Student: A tryptophan on a helix stands out at the site on this target, an SMI1/KNR4 family protein from Archangium.

The target sequence is: MATPMSLLLEEVSRDHSPLPPATPEELDAFEQWMGWKLDPDLRAFYLHCNGAKLFKTSTDCPYSIRPLSRIVRARVAIFGKRSDDDAHGPASMYALCDLQGGNYVLVDVARQENGSYPLIVGDPKAWPASAASAQIASSFSDFLERALRSKGRHDWLKGVA

The starting minibinder, of 87 residues, is: LIIIIIILIMIIERLYDLLYDLYDEYRQYYKIKRRRKEAKEEGDKEEEEEEEEEEALYKWRLKASYNQIERQAEQFAELLEEAAAAA

How do they meet?

Tutor: Every structure and binding effect here is computed, not measured. That tryptophan is target Trp33, and Ala56, Leu57 and Trp60 of the binder's second helix gather around it. This helix continues past target Ser69, Asn50, Glu26 and Pro20, while the first helix brings acidic side chains up to target Lys56 and Arg70.

Student: Binder Arg61, in the second helix, rests against target Ser69 and hydrogen-bonds to its backbone, close to the like charge of target Arg70. Does R61L weaken or strengthen the association?

Tutor: It is predicted to weaken it greatly. No reliable bound arrangement emerges, so the new contacts are unknown. Leucine removes the repulsion but also the hydrogen bond, which probably matters more.

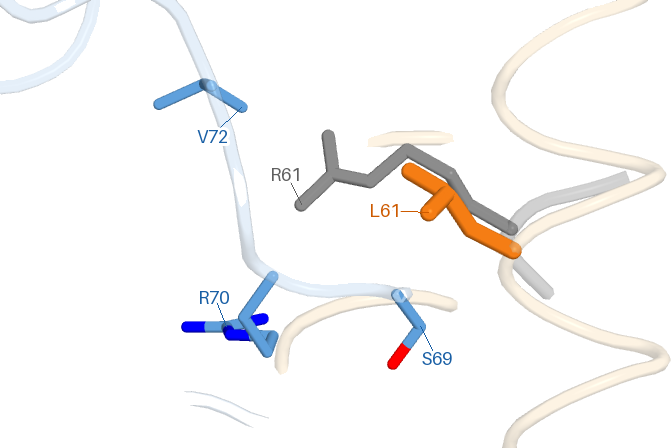
R61L beside target Ser69, Arg70 and Val72, with the old side chain gray, the new one orange and target residues blue. These views use one predicted model apiece and draw its polar contacts as dashes; the discussion ignores those that don't recur across predictions.

Student: Farther along that helix, Gln72 lies against target Pro20. In which direction does Q72M move binding, if any?

Tutor: Downward: predicted binding deteriorates sharply, and the binder cannot be placed with confidence. Methionine ought to suit a proline ring, so the contact alone doesn't explain this. Perhaps the position needs a polar tip.

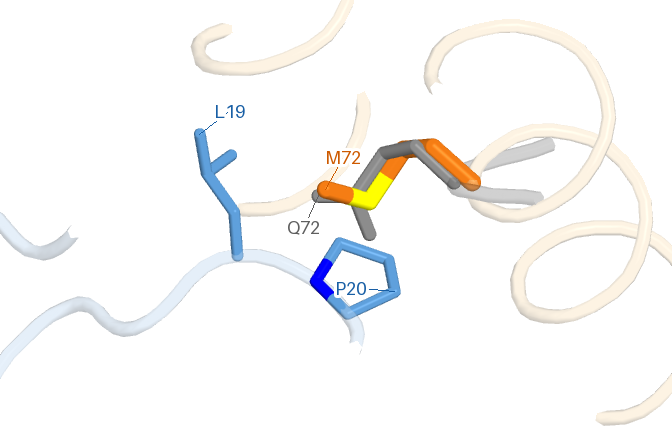
Q72M with target Leu19 and Pro20.

Student: Its neighbor Arg71 also touches target Pro20, and forms a salt bridge with target Glu26. Does the R71Q design hold on more tightly?

Tutor: Seemingly not; its modelled grip loosens drastically, leaving no dependable complex. Glutamine is shorter and neutral, so the lost pairing with Glu26 is a likely cause.

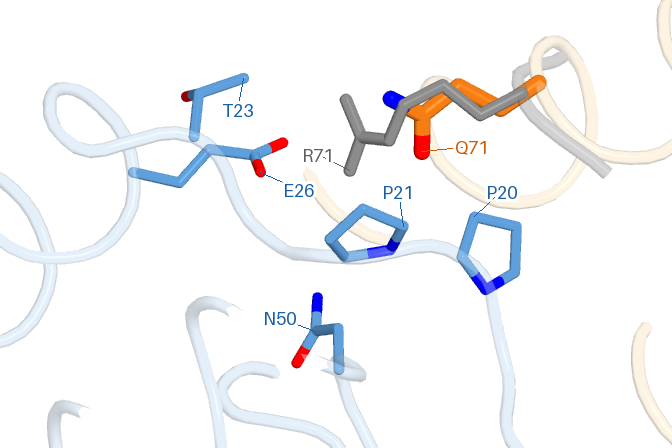
R71Q with target Pro20, Pro21, Thr23, Glu26 and Asn50.

Student: In the binder's first helix, Glu25 makes a salt bridge with target Arg70. What happens if we go with E25R?

Tutor: Predicted binding gets weaker. The new arginine puts a positive charge near Arg70, and the two probably repel. Binder Asp21 also loses its backbone hydrogen bond to Arg70, and binder Glu54 leaves target Arg82, while binder Ile32 and Arg35 come near target Lys81.

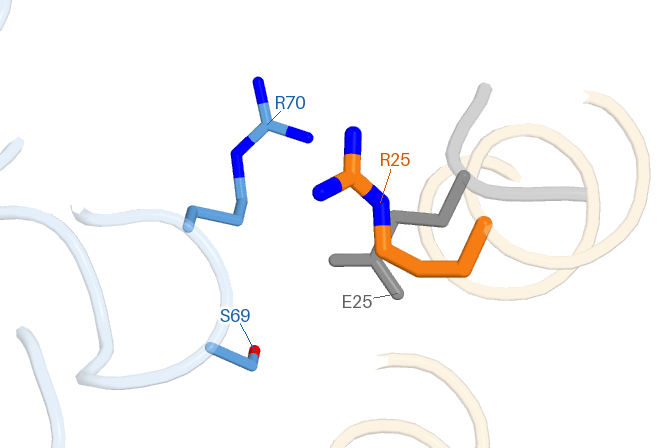
E25R with target Ser69 and Arg70.

Student: Arg35, also in the first helix, sits near another positive charge, target Arg82. Does R35E weaken or strengthen the association?

Tutor: It does neither, in the prediction. Glu35 leans on Arg82 and forms salt bridges with it and target Lys81, which binder Ile32 now touches. However, binder Asp21 loses its salt bridge to target Arg70, and binder Glu54 its contact with Arg82. The gains and losses may cancel, and the change is not kept.

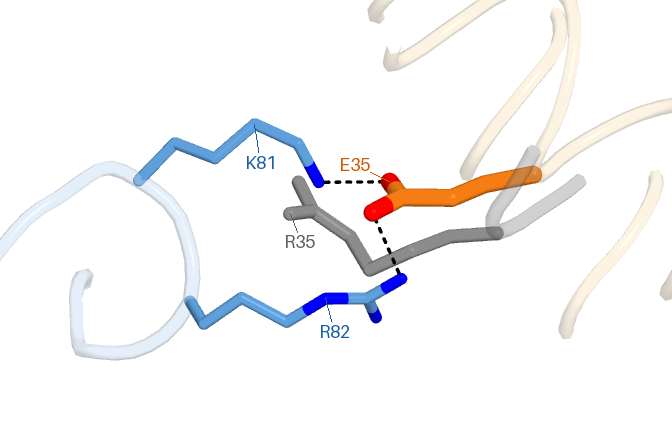
R35E with target Lys81 and Arg82.

Student: Gln68, in the second helix, nestles against target Asn50 and hydrogen-bonds to it. Which way does binding go with Q68E?

Tutor: Steeply downward, by the prediction, with no trustworthy placement of the binder. Glutamate has nearly the same shape, but it is charged and cannot donate a hydrogen bond. That suggests this spot needs the neutral amide.

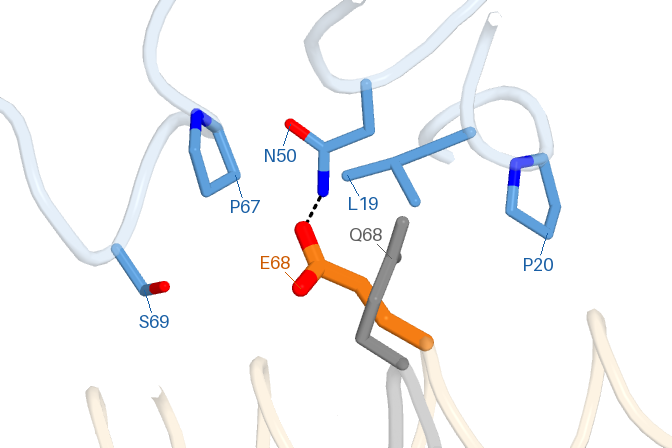
Q68E with target Leu19, Pro20, Asn50, Pro67 and Ser69.

Student: Back to binder Arg61 and its hydrogen bond to the backbone of target Ser69. Does R61Q hold the target more tightly?

Tutor: Seemingly not; the computed grip is far looser, and the binder finds no convincing seat. Glutamine can donate hydrogen bonds, yet it fares as poorly as leucine. Arginine's reach or its charged tip is probably what counts.

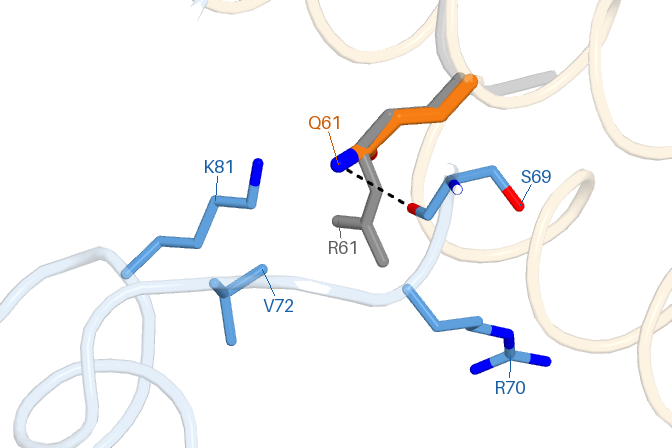
R61Q with target Ser69, Arg70, Val72 and Lys81.

Student: Tyr58, in the second helix, only grazes target Val72 and Val76. What happens with Y58T?

Tutor: Nothing really; predicted binding is roughly unchanged. Threonine makes no lasting contact with the target. Binder Asp21 loses its backbone hydrogen bond to target Arg70, and binder Glu54 no longer meets target Arg82. The tyrosine ring apparently adds little, and the starting sequence remains the best design so far.

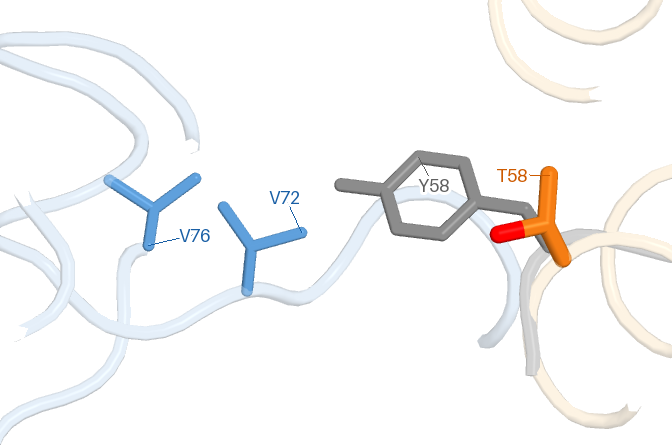
Y58T with target Val72 and Val76.

Student: Ala64, in the same helix, just brushes target Ser69. Does A64I weaken or strengthen the association?

Tutor: It strengthens it, according to the prediction. Isoleucine presses against target Glu26 and Ser69, and binder Glu25 gains a hydrogen bond to Ser69. The larger nonpolar side chain probably fills room that alanine leaves empty. This is now the best design so far, and A64I is carried forward.

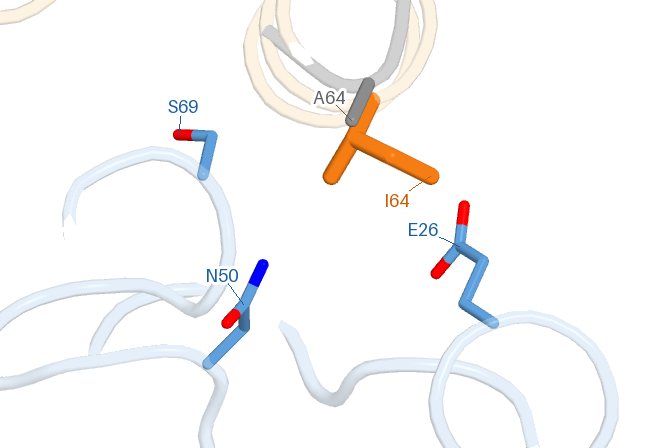
A64I with target Glu26, Asn50 and Ser69.

Student: In that design, binder Arg71 still lies on target Pro20 and pairs with target Glu26. In which direction does R71E take binding?

Tutor: Downward: computed binding deteriorates severely, with no credible bound structure. Reversing the charge would replace a salt bridge with two acids facing each other, which likely explains the loss.

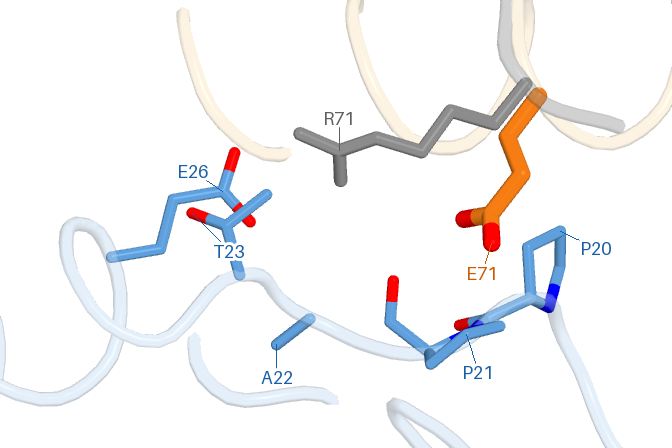
R71E laid onto the earlier design's pose, with target Pro20, Pro21, Ala22, Thr23 and Glu26.

Student: Suppose a ring replaces that arginine beside target Pro20 and Glu26. Does R71Y hold on more tightly?

Tutor: Seemingly not; its predicted grip is much looser, and where it would sit is uncertain. Tyrosine can stack on proline, but it has no positive charge for Glu26, a lack it shares with glutamine and glutamate.

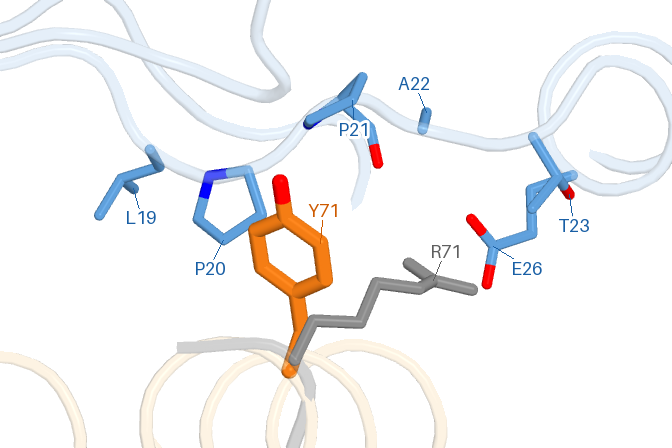
R71Y laid onto the earlier design's pose, with target Leu19, Pro20, Pro21, Ala22, Thr23 and Glu26.

Student: Binder Glu25 now has both a hydrogen bond to target Ser69 and a salt bridge to target Arg70. What happens if we go with E25L?

Tutor: Predicted binding improves. Leucine only skims Ser69 and Arg70, and binder Ser65 loses its hydrogen bond to Ser69, so the contacts don't explain the gain. Possibly leucine steadies the helix or eases crowding among binder acids, since Asp21 and Asp24 already face Arg70, without adding the repulsion that arginine brings. E25L joins A64I in the best design so far.

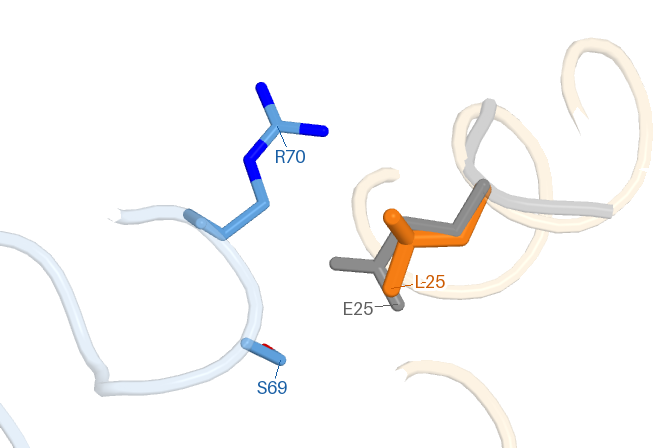
E25L with target Ser69 and Arg70.

Student: Glu54, in the second helix, rests against target Arg82. Does E54D weaken or strengthen the association?

Tutor: Neither, as modelled. The shorter aspartate keeps the contact and adds a salt bridge with Arg82. At the edge of an interface, water competes for charged groups, which may be why the pairing earns so little. Glu54 stays.

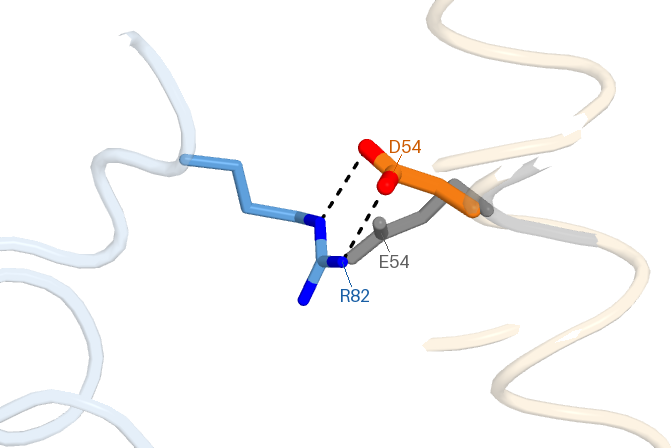
E54D with target Arg82.

Student: Asp24, in the first helix, forms a salt bridge with target Arg70. Which way, if any, does D24E shift binding?

Tutor: There is no predicted shift either way. The longer glutamate has no persistent contact with the target, so this salt bridge appears dispensable. The change is not kept.

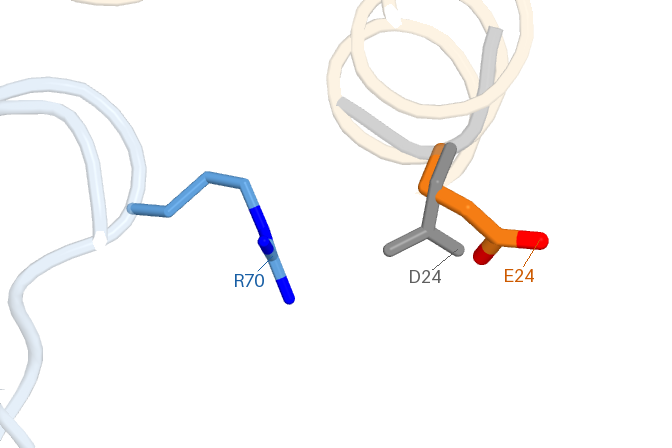
D24E with target Arg70.

Student: With Leu25 in place, binder Arg71 still meets target Pro20 and Glu26. Does R71E hold on more tightly in this setting?

Tutor: Seemingly not; the modelled grip again loosens greatly, and no reliable complex forms. The gain in the first helix evidently cannot make up for placing an acid opposite Glu26.

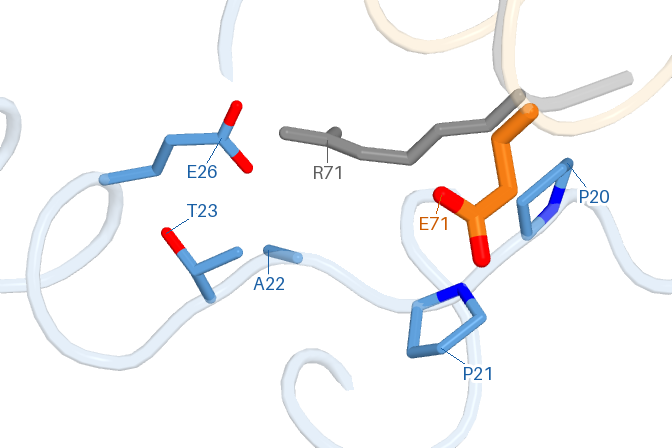
R71E with target Pro20, Pro21, Ala22, Thr23 and Glu26.

Student: In the best design so far, binder Ile64 fits against target Glu26, Leu68 and Ser69. What happens with I64L?

Tutor: Nothing really; computed binding stays about level. Leucine touches the same residues, which suggests that nonpolar bulk matters more here than where the side chain branches. Ile64 is retained.

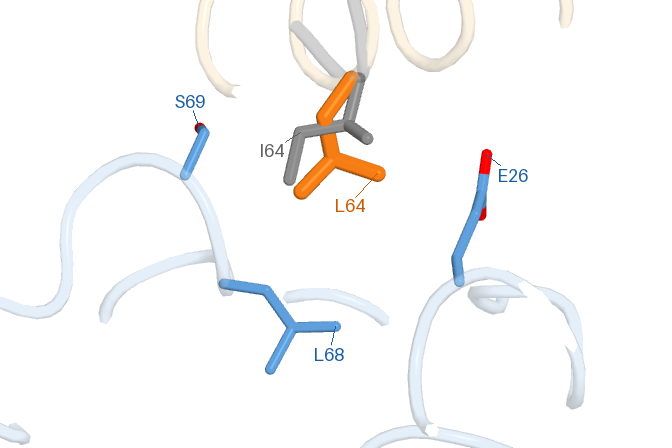
I64L with target Glu26, Leu68 and Ser69.

Student: Binder Glu54 still lies against target Arg82. Does removing its charge with E54Q weaken or strengthen the association?

Tutor: It is predicted to do neither. Glutamine settles against target Lys81 instead, and binder Arg35 comes near that lysine's like charge. Glutamate, aspartate and glutamine fare alike, so position 54 seems not to need a charge. The change is set aside.

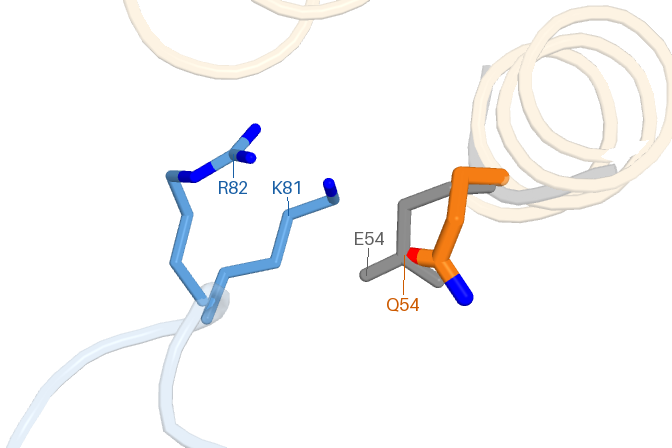
E54Q with target Lys81 and Arg82.

Student: Binder Gln72 sits against target Pro20. In which direction does Q72Y move binding?

Tutor: Downward: predicted binding deteriorates. Tyrosine still lies on Pro20, so the contacts offer no clear cause. Since methionine also loses ground, a bulkier, less polar side chain may be a poor fit here. Gln72 stays.

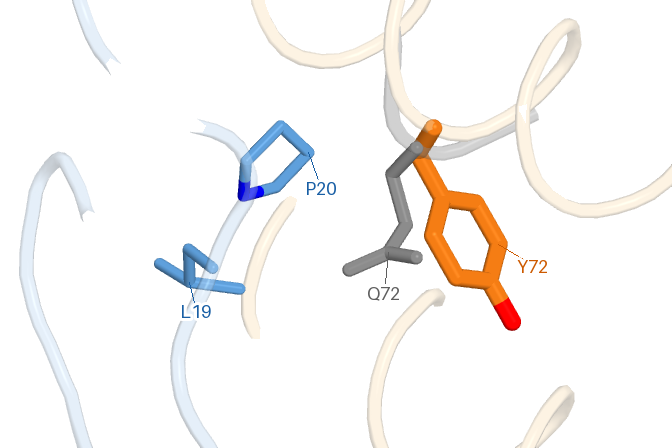
Q72Y with target Leu19 and Pro20.

Student: Which design comes out best overall?

Tutor: The one carrying E25L and A64I. It is predicted to bind better than the starting design, and its interface is modelled with confidence.

Its sequence is: LIIIIIILIMIIERLYDLLYDLYDLYRQYYKIKRRRKEAKEEGDKEEEEEEEEEEALYKWRLKISYNQIERQAEQFAELLEEAAAAA

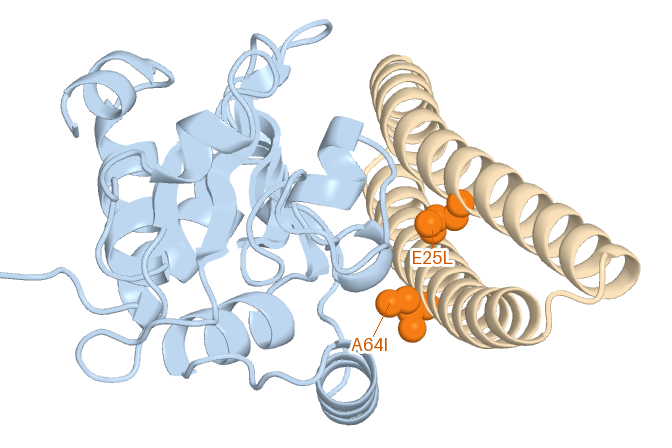
The whole final complex, with the target pale blue, the binder pale orange and the side chains changed by E25L and A64I as orange spheres.

Student: So what does this target want from a binder?

Tutor: The predictions favor keeping a specific row of polar side chains on the binder's second helix: arginine at 61 to reach the backbone of target Ser69 and Ile71, glutamine at 68 beside target Asn50, arginine at 71 to pair with target Glu26, and glutamine at 72 on target Pro20. Within that row, position 64 does better with a bulky aliphatic residue, isoleucine or leucine. Binder Ala56, Leu57 and Trp60 cover target Trp33, though no change tests their worth.

On the first helix, the predictions prefer leucine at 25 to either glutamate or arginine. Binder positions 24, 35, 54 and 58 tolerate the changes tried, and extra salt bridges to target Lys81 or Arg82 bring no computed gain. The predictions argue against a positive charge at 25 facing target Arg70, an acid at 68 or 71, a neutral replacement for Arg61 or Arg71, and methionine or tyrosine at 72.